The binder covers a surface of its target, a bacterial protein of the carboxymuconolactone decarboxylase family, made up of a proline-rich N-terminal loop, the largely nonpolar start of a helix, and a loop and strands near the C-terminus. The binder is a 76-residue miniprotein with three helices.

Target sequence: MSSRIPLPTDPSVPKYGTPVDFAVAAFAAAVVRQRALDPTTTELVRLRCARVHDCRLCQSVRNVEAGEVDESLATQVDHHETSVLSERHRVALRLTDAMILDPSAADEALRADARRLFTETEIAELLLDVVKWSQQKASVALRIEVAPREGLSELSFDADGQARVGGAL

Starting binder: SSEYSDEELEEMVRFAKENGFTKEEVLATINGRKNQVKGYKEIAEEDGDDEEEIERYDEMLEQLDRQEAQAEKVYA

In the starting complex, the binder's first two helices gather around the target's Phe22. The second continues toward the target's Pro148, Arg149 and Arg164, while the third reaches its Asp10 and Ser12. All structures and binding outcomes here come from computational prediction, and none has been measured. Each trial makes one or two swaps in the parent, meaning the best binder so far.

## Trial 1: position 29

Thr29→Trp versus the parent gives the predicted advantage to the parent. Thr29, in the binder's second helix, rests against the target's Phe22 and Ala25. With tryptophan there, no reliable binding arrangement emerges, perhaps because the indole is too large for the space.

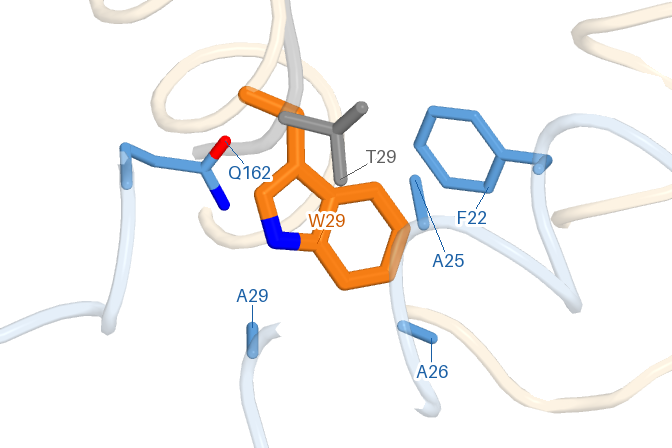
Thr29→Trp near the target's Phe22, Ala25 and Ala26, with the old side chain gray, the new one orange and target residues blue. In every panel, a dashed line is a polar contact in that particular model; the text follows the consensus of the predictions, so the two can differ.

## Trial 2: position 38

Lys38→Glu is predicted to be about equivalent to the parent. The second-helix lysine has no lasting target contact, and the glutamate only grazes the target's Arg164, so the complementary charge seems to go unused. The binder's Met60 gains contact with the target's Val13, but the swap is not kept.

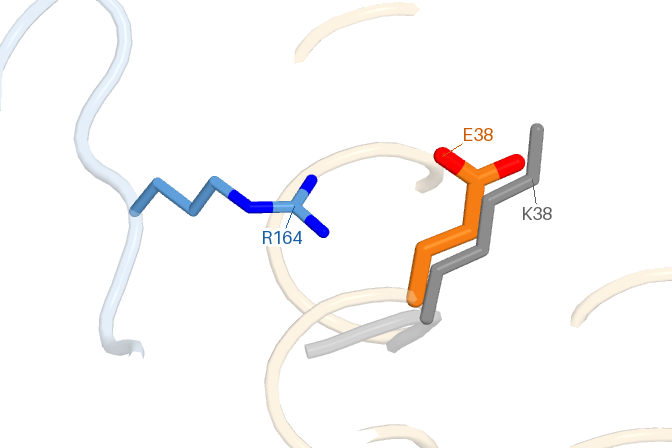
Lys38→Glu and the target's Arg164.

## Trial 3: position 46

The binder with Glu46→Arg is predicted to underperform the parent. Glu46, late in the second helix, forms a salt bridge with the target's Arg149, and the variant has no dependable placement. Reversing the charge plausibly turns attraction into repulsion.

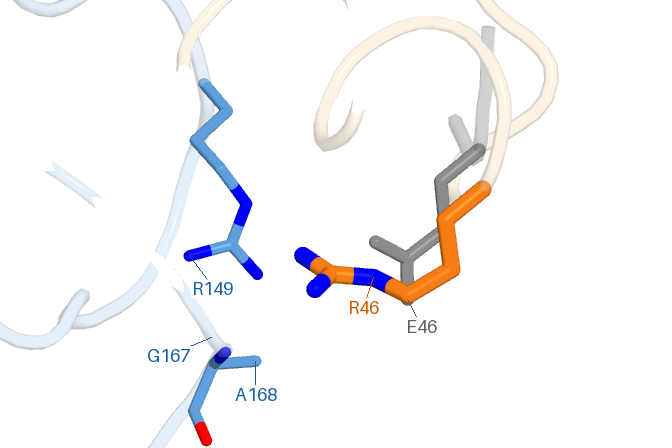
Glu46→Arg with the target's Arg149, Gly167 and Ala168.

## Trial 4: positions 15 and 37

In the Phe15→Leu + Val37→Ser variant, the predicted hold on the target is weaker. Phe15, in the first helix, lies against the target's Pro19 and Val20, and Val37, in the second, against its Pro11. The variant's position is uncertain. Both swaps remove nonpolar surface, and either could be responsible.

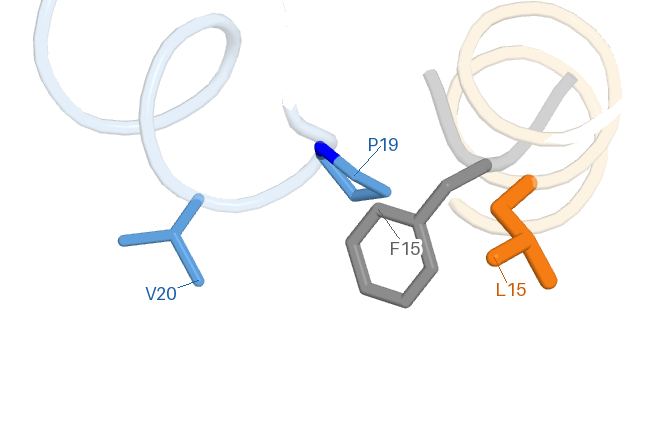
Phe15→Leu beside the target's Pro19 and Val20.

## Trial 5: positions 11 and 29

Comparing Glu11→Phe + Thr29→Ser with the parent, the prediction favors the parent. The first-helix Glu11 touches the target's Pro19, while serine removes a methyl group from the residue facing its Phe22 and Ala25. No trustworthy complex results. Position 29 may tolerate shrinking as poorly as enlargement, although the new phenylalanine could equally be at fault.

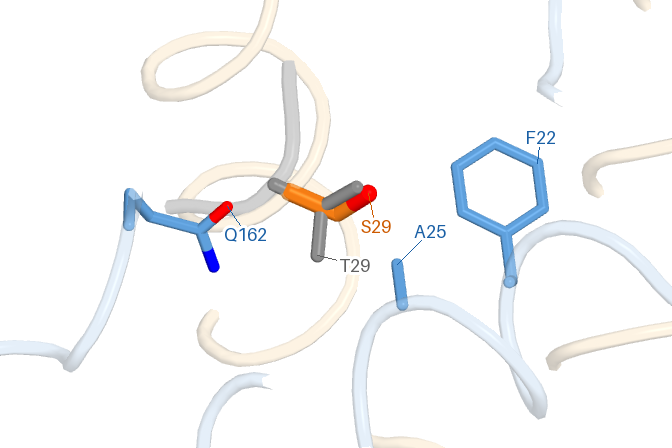
Thr29→Ser with the target's Phe22, Ala25 and Gln162.

## Trial 6: positions 56 and 60

Arg56→Tyr + Met60→Val is roughly equivalent to the parent in predicted binding. In the third helix, Arg56 pairs with the target's Asp10 and Met60 brushes the surrounding loop. Neither replacement keeps a steady contact, though the binder's Gln36 now packs against the target's Ala163. This salt bridge appears dispensable, and the parent stays.

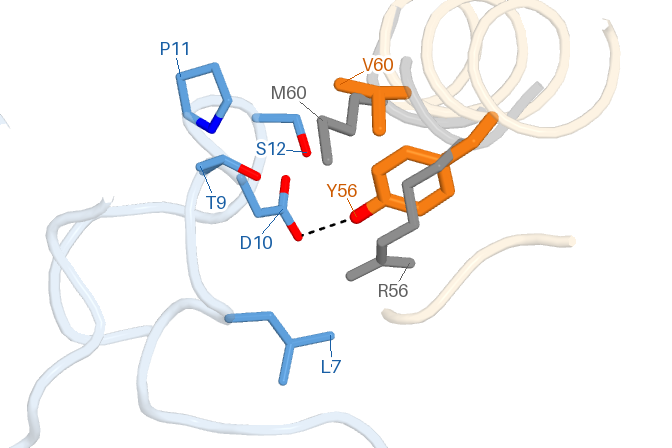
Arg56→Tyr + Met60→Val along the target's loop, including Thr9, Asp10, Pro11 and Ser12.

## Trial 7: position 4

The binder with Tyr4→Gln is expected to match the parent. In the binder's opening loop, tyrosine leans on the target's Arg4 and Val13, whereas glutamine hydrogen-bonds to the backbone of its Gly17. The binder's Met12, Tyr40 and Met60 also pick up contacts. Gains and losses apparently balance, and the swap is set aside.

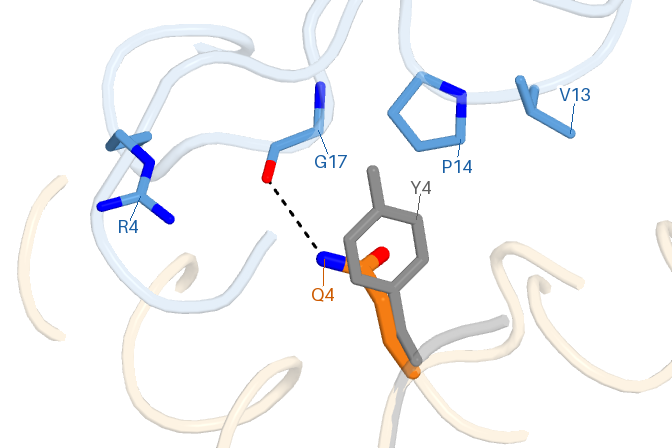
Tyr4→Gln among the target's Arg4, Val13, Pro14 and Gly17.

## Trial 8: positions 32 and 46

In the Gly32→Phe + Glu46→Thr variant, the computed hold is far weaker, with no well-defined complex. Gly32, in the second helix, skims the target's Gln162 and Ala163, where a phenyl ring may not fit. Threonine at 46 also gives up the charge pairing with the target's Arg149. Their separate costs are unknown.

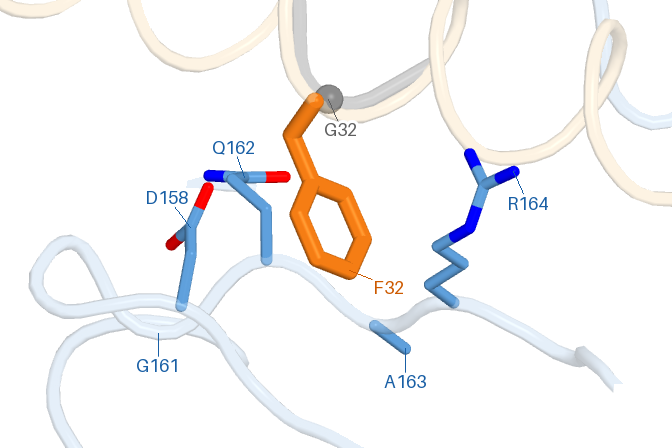
Gly32→Phe, with the variant laid onto the parent's pose, near the target's Gln162, Ala163 and Arg164.

## Trial 9: position 32

Gly32→Asn versus the parent leaves the predicted advantage with the parent. Even this modest side chain, introduced alone, leaves the docking unresolved. Together with the previous trial, this suggests that glycine lets the helix approach the target's Gln162 and Ala163 more closely than larger residues can.

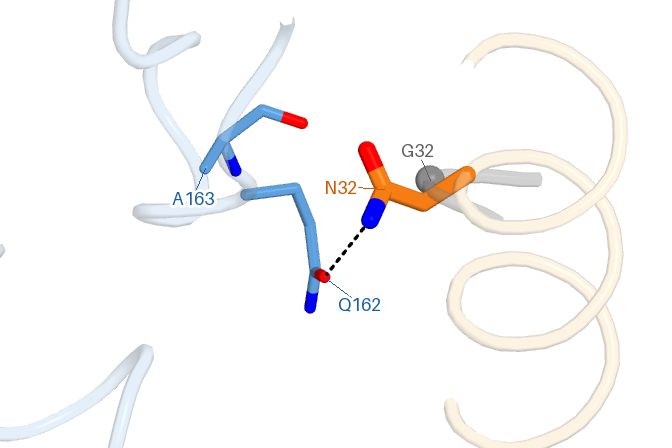
Gly32→Asn opposite the target's Gln162 and Ala163.

## Trial 10: positions 35 and 63

Asn35→Asp + Gln63→Asn is predicted to be weaker than the parent. Asn35, in the second helix, has only glancing contact with the target's Arg164, as does the third-helix Gln63 with its Ser12. The variant finds no convincing placement, which such light contacts do not explain.

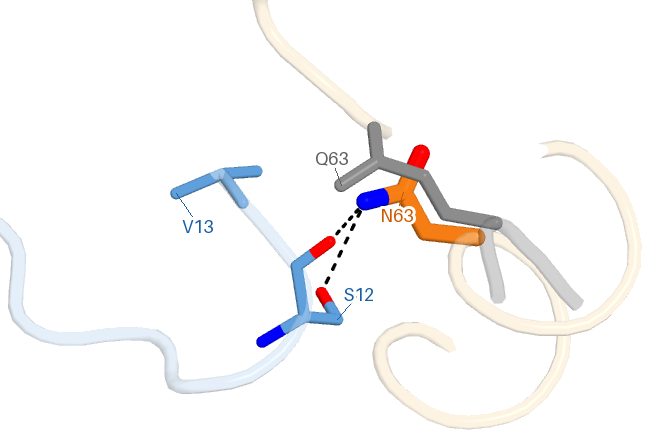
Gln63→Asn near the target's Ser12 and Val13.

## Trial 11: positions 12 and 36

The binder with Met12→Trp + Gln36→Met is predicted to outbind the parent. In the first helix, Met12 touches the target's Gly17, Pro19 and Phe22. Tryptophan keeps Gly17 and Pro19 but exchanges Phe22 for Pro14, and flat aromatic rings generally pack well against prolines. In the second helix, methionine trades glutamine's hydrogen bond to the backbone of the target's Ala163 for packing along Ala163, Arg164 and Val165.

Elsewhere, the binder's Ile43 reaches the target's Gly166, while the binder's Val13, Ile30 and Gln67 lose their packing on the target's Phe22. Better nonpolar packing at the swapped sites may outweigh those losses, but neither swap can be credited alone. Both carry forward in the new parent.

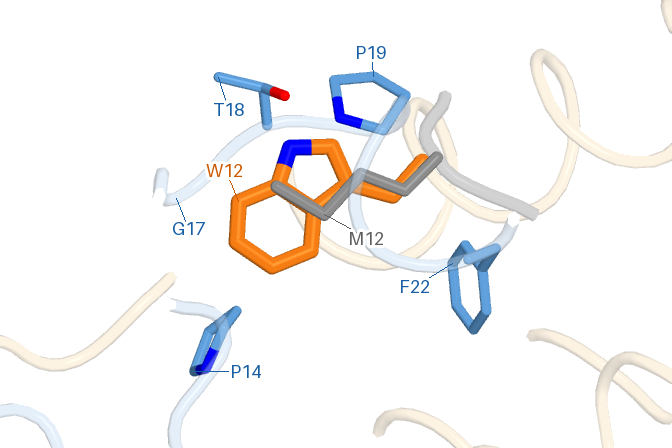
Met12→Trp with the target's Pro14, Gly17, Thr18, Pro19 and Phe22.

## Trial 12: positions 2 and 36

In the Ser2→Asn + Met36→Gln variant, the predicted hold is weaker than the parent's. The binder's N-terminal loop loses a faint contact with the target's Asp10. Glutamine at 36 recovers the hydrogen bond to the target's Ala163 and touches its Pro11, but gives up methionine's packing along the strand. This suggests that the packing is worth more, although the swap at position 2 may contribute.

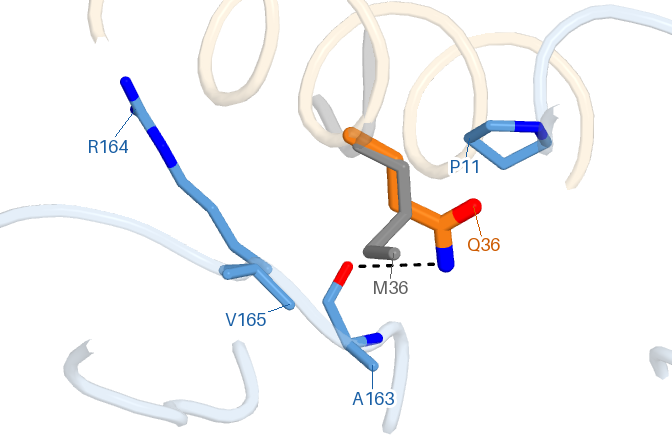
Met36→Gln with the target's Pro11, Ala163, Arg164 and Val165.

## Trial 13: positions 13 and 16

Between Val13→Thr + Ala16→Val and the parent, the computed advantage goes to the parent. Both first-helix positions face the target's Phe22. Threonine loses valine's slight contact with the ring, while valine at 16 touches it as alanine does. The binder's Phe15 also slips off the target's Val20, so added bulk at 16 may displace the helix, though neither swap is tested alone.

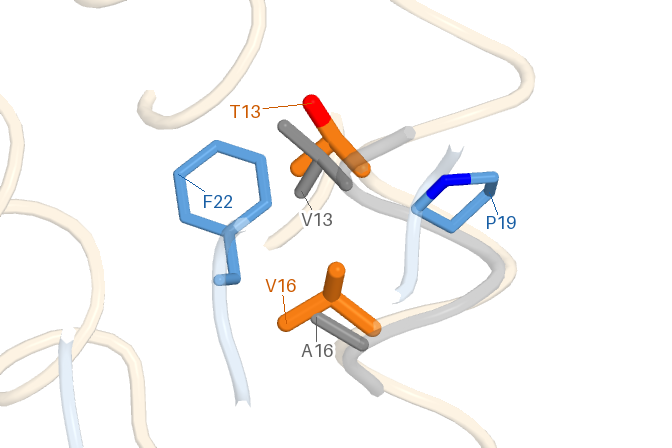
Val13→Thr + Ala16→Val near the target's Pro19 and Phe22.

## Trial 14: position 29

Thr29→Ile is weaker than the parent in predicted binding. Isoleucine keeps the target's Phe22 and Ala25 and adds its Ala26, and the binder's Glu46 regains its salt bridge to the target's Arg149. These gains do not explain the decline. Given the tryptophan and serine variants, threonine may simply be the best-fitting size of those tried.

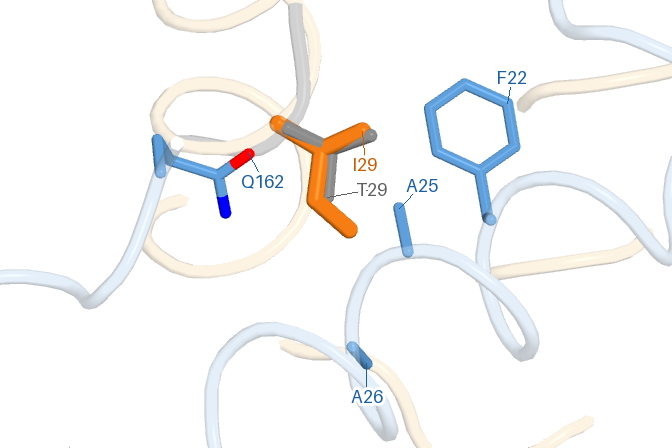
Thr29→Ile with the target's Phe22, Ala25, Ala26 and Gln162.

## Trial 15: position 33

The binder with Arg33→Trp is predicted to outbind the parent by a wide margin. Arginine at this second-helix position packs only against the target's Pro14. Tryptophan spans the target's Val13, Pro14, Asp21, Phe22 and Ala25, apparently filling a mostly nonpolar hollow between loop and helix that suits a broad ring better than a flexible, charged chain.

The binder's Trp12 and Ile30 now pack against the target's Phe22 too, and its Arg56 hydrogen-bonds to the target's Thr9. The binder's Tyr40 and Leu64 release the target's Val165 and Ser12, respectively. This variant becomes the parent.

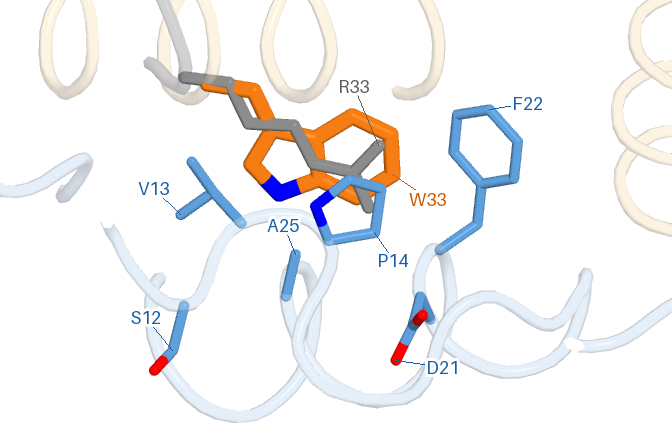
Arg33→Trp among the target's Val13, Pro14, Asp21, Phe22 and Ala25.

## Trial 16: positions 33 and 39

In the Trp33→Val + Gly39→Leu variant, the predicted hold is far weaker, and the binder cannot be placed with confidence. Valine is probably too small to span the hollow that tryptophan fills. Leucine may also crowd the target's Arg164 and Val165, which the second-helix Gly39 only skims, so the loss cannot be assigned to one swap.

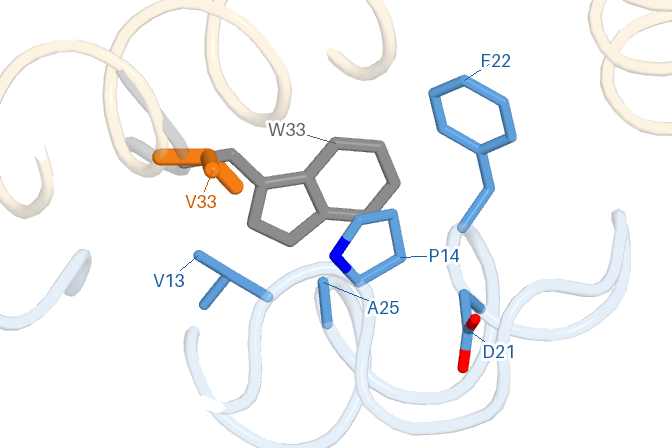
Trp33→Val, with the variant laid onto the parent's pose, near the target's Val13, Pro14, Asp21, Phe22 and Ala25.

## What the predictions favor

The best design is that of trial 15, carrying Met12→Trp + Arg33→Trp + Gln36→Met. It has a confidently modelled interface and is predicted to bind far better than the starting design.

Final binder: SSEYSDEELEEWVRFAKENGFTKEEVLATINGWKNMVKGYKEIAEEDGDDEEEIERYDEMLEQLDRQEAQAEKVYA

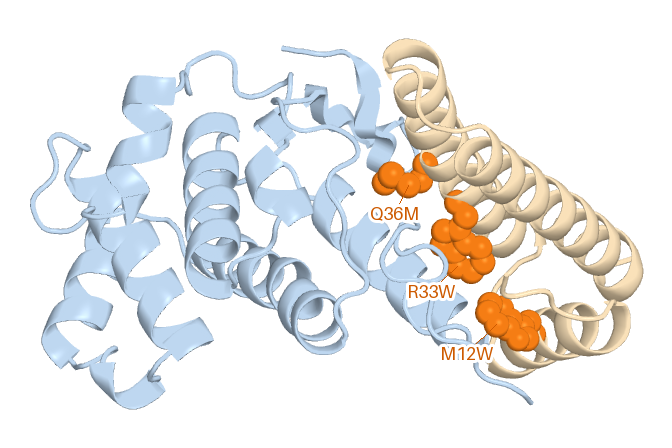
The final complex, with the target pale blue, the binder pale orange and side chains that differ from the start shown as orange spheres.

Above all, the predictions favor nonpolar coverage of the target's Phe22 and the neighboring prolines. The clearest single gain is tryptophan at binder position 33. The binder's Trp12, Phe15, Ala16, Val26, Thr29 and Ile30 complete this patch, and its Met36 extends the packing to the target's Ala163 and Val165, although Trp12 and Met36 are supported only as a pair.

Farther out, the binder's Tyr40 and Ile43 cover the target's Pro148, and its Glu42 and Glu46 pair with the target's Arg164 and Arg149. The predictions favor keeping position 46 acidic, whereas binder positions 4, 38, 56 and 60 accept the swaps tried with little change.

They disfavor a positive charge facing the target's Arg149 and extra bulk where the binder already sits close: at Thr29 and Gly32 and, less certainly, Ala16 and Gly39. Large side chains appear to help where this target leaves room for them, and added contacts alone do not ensure stronger predicted binding.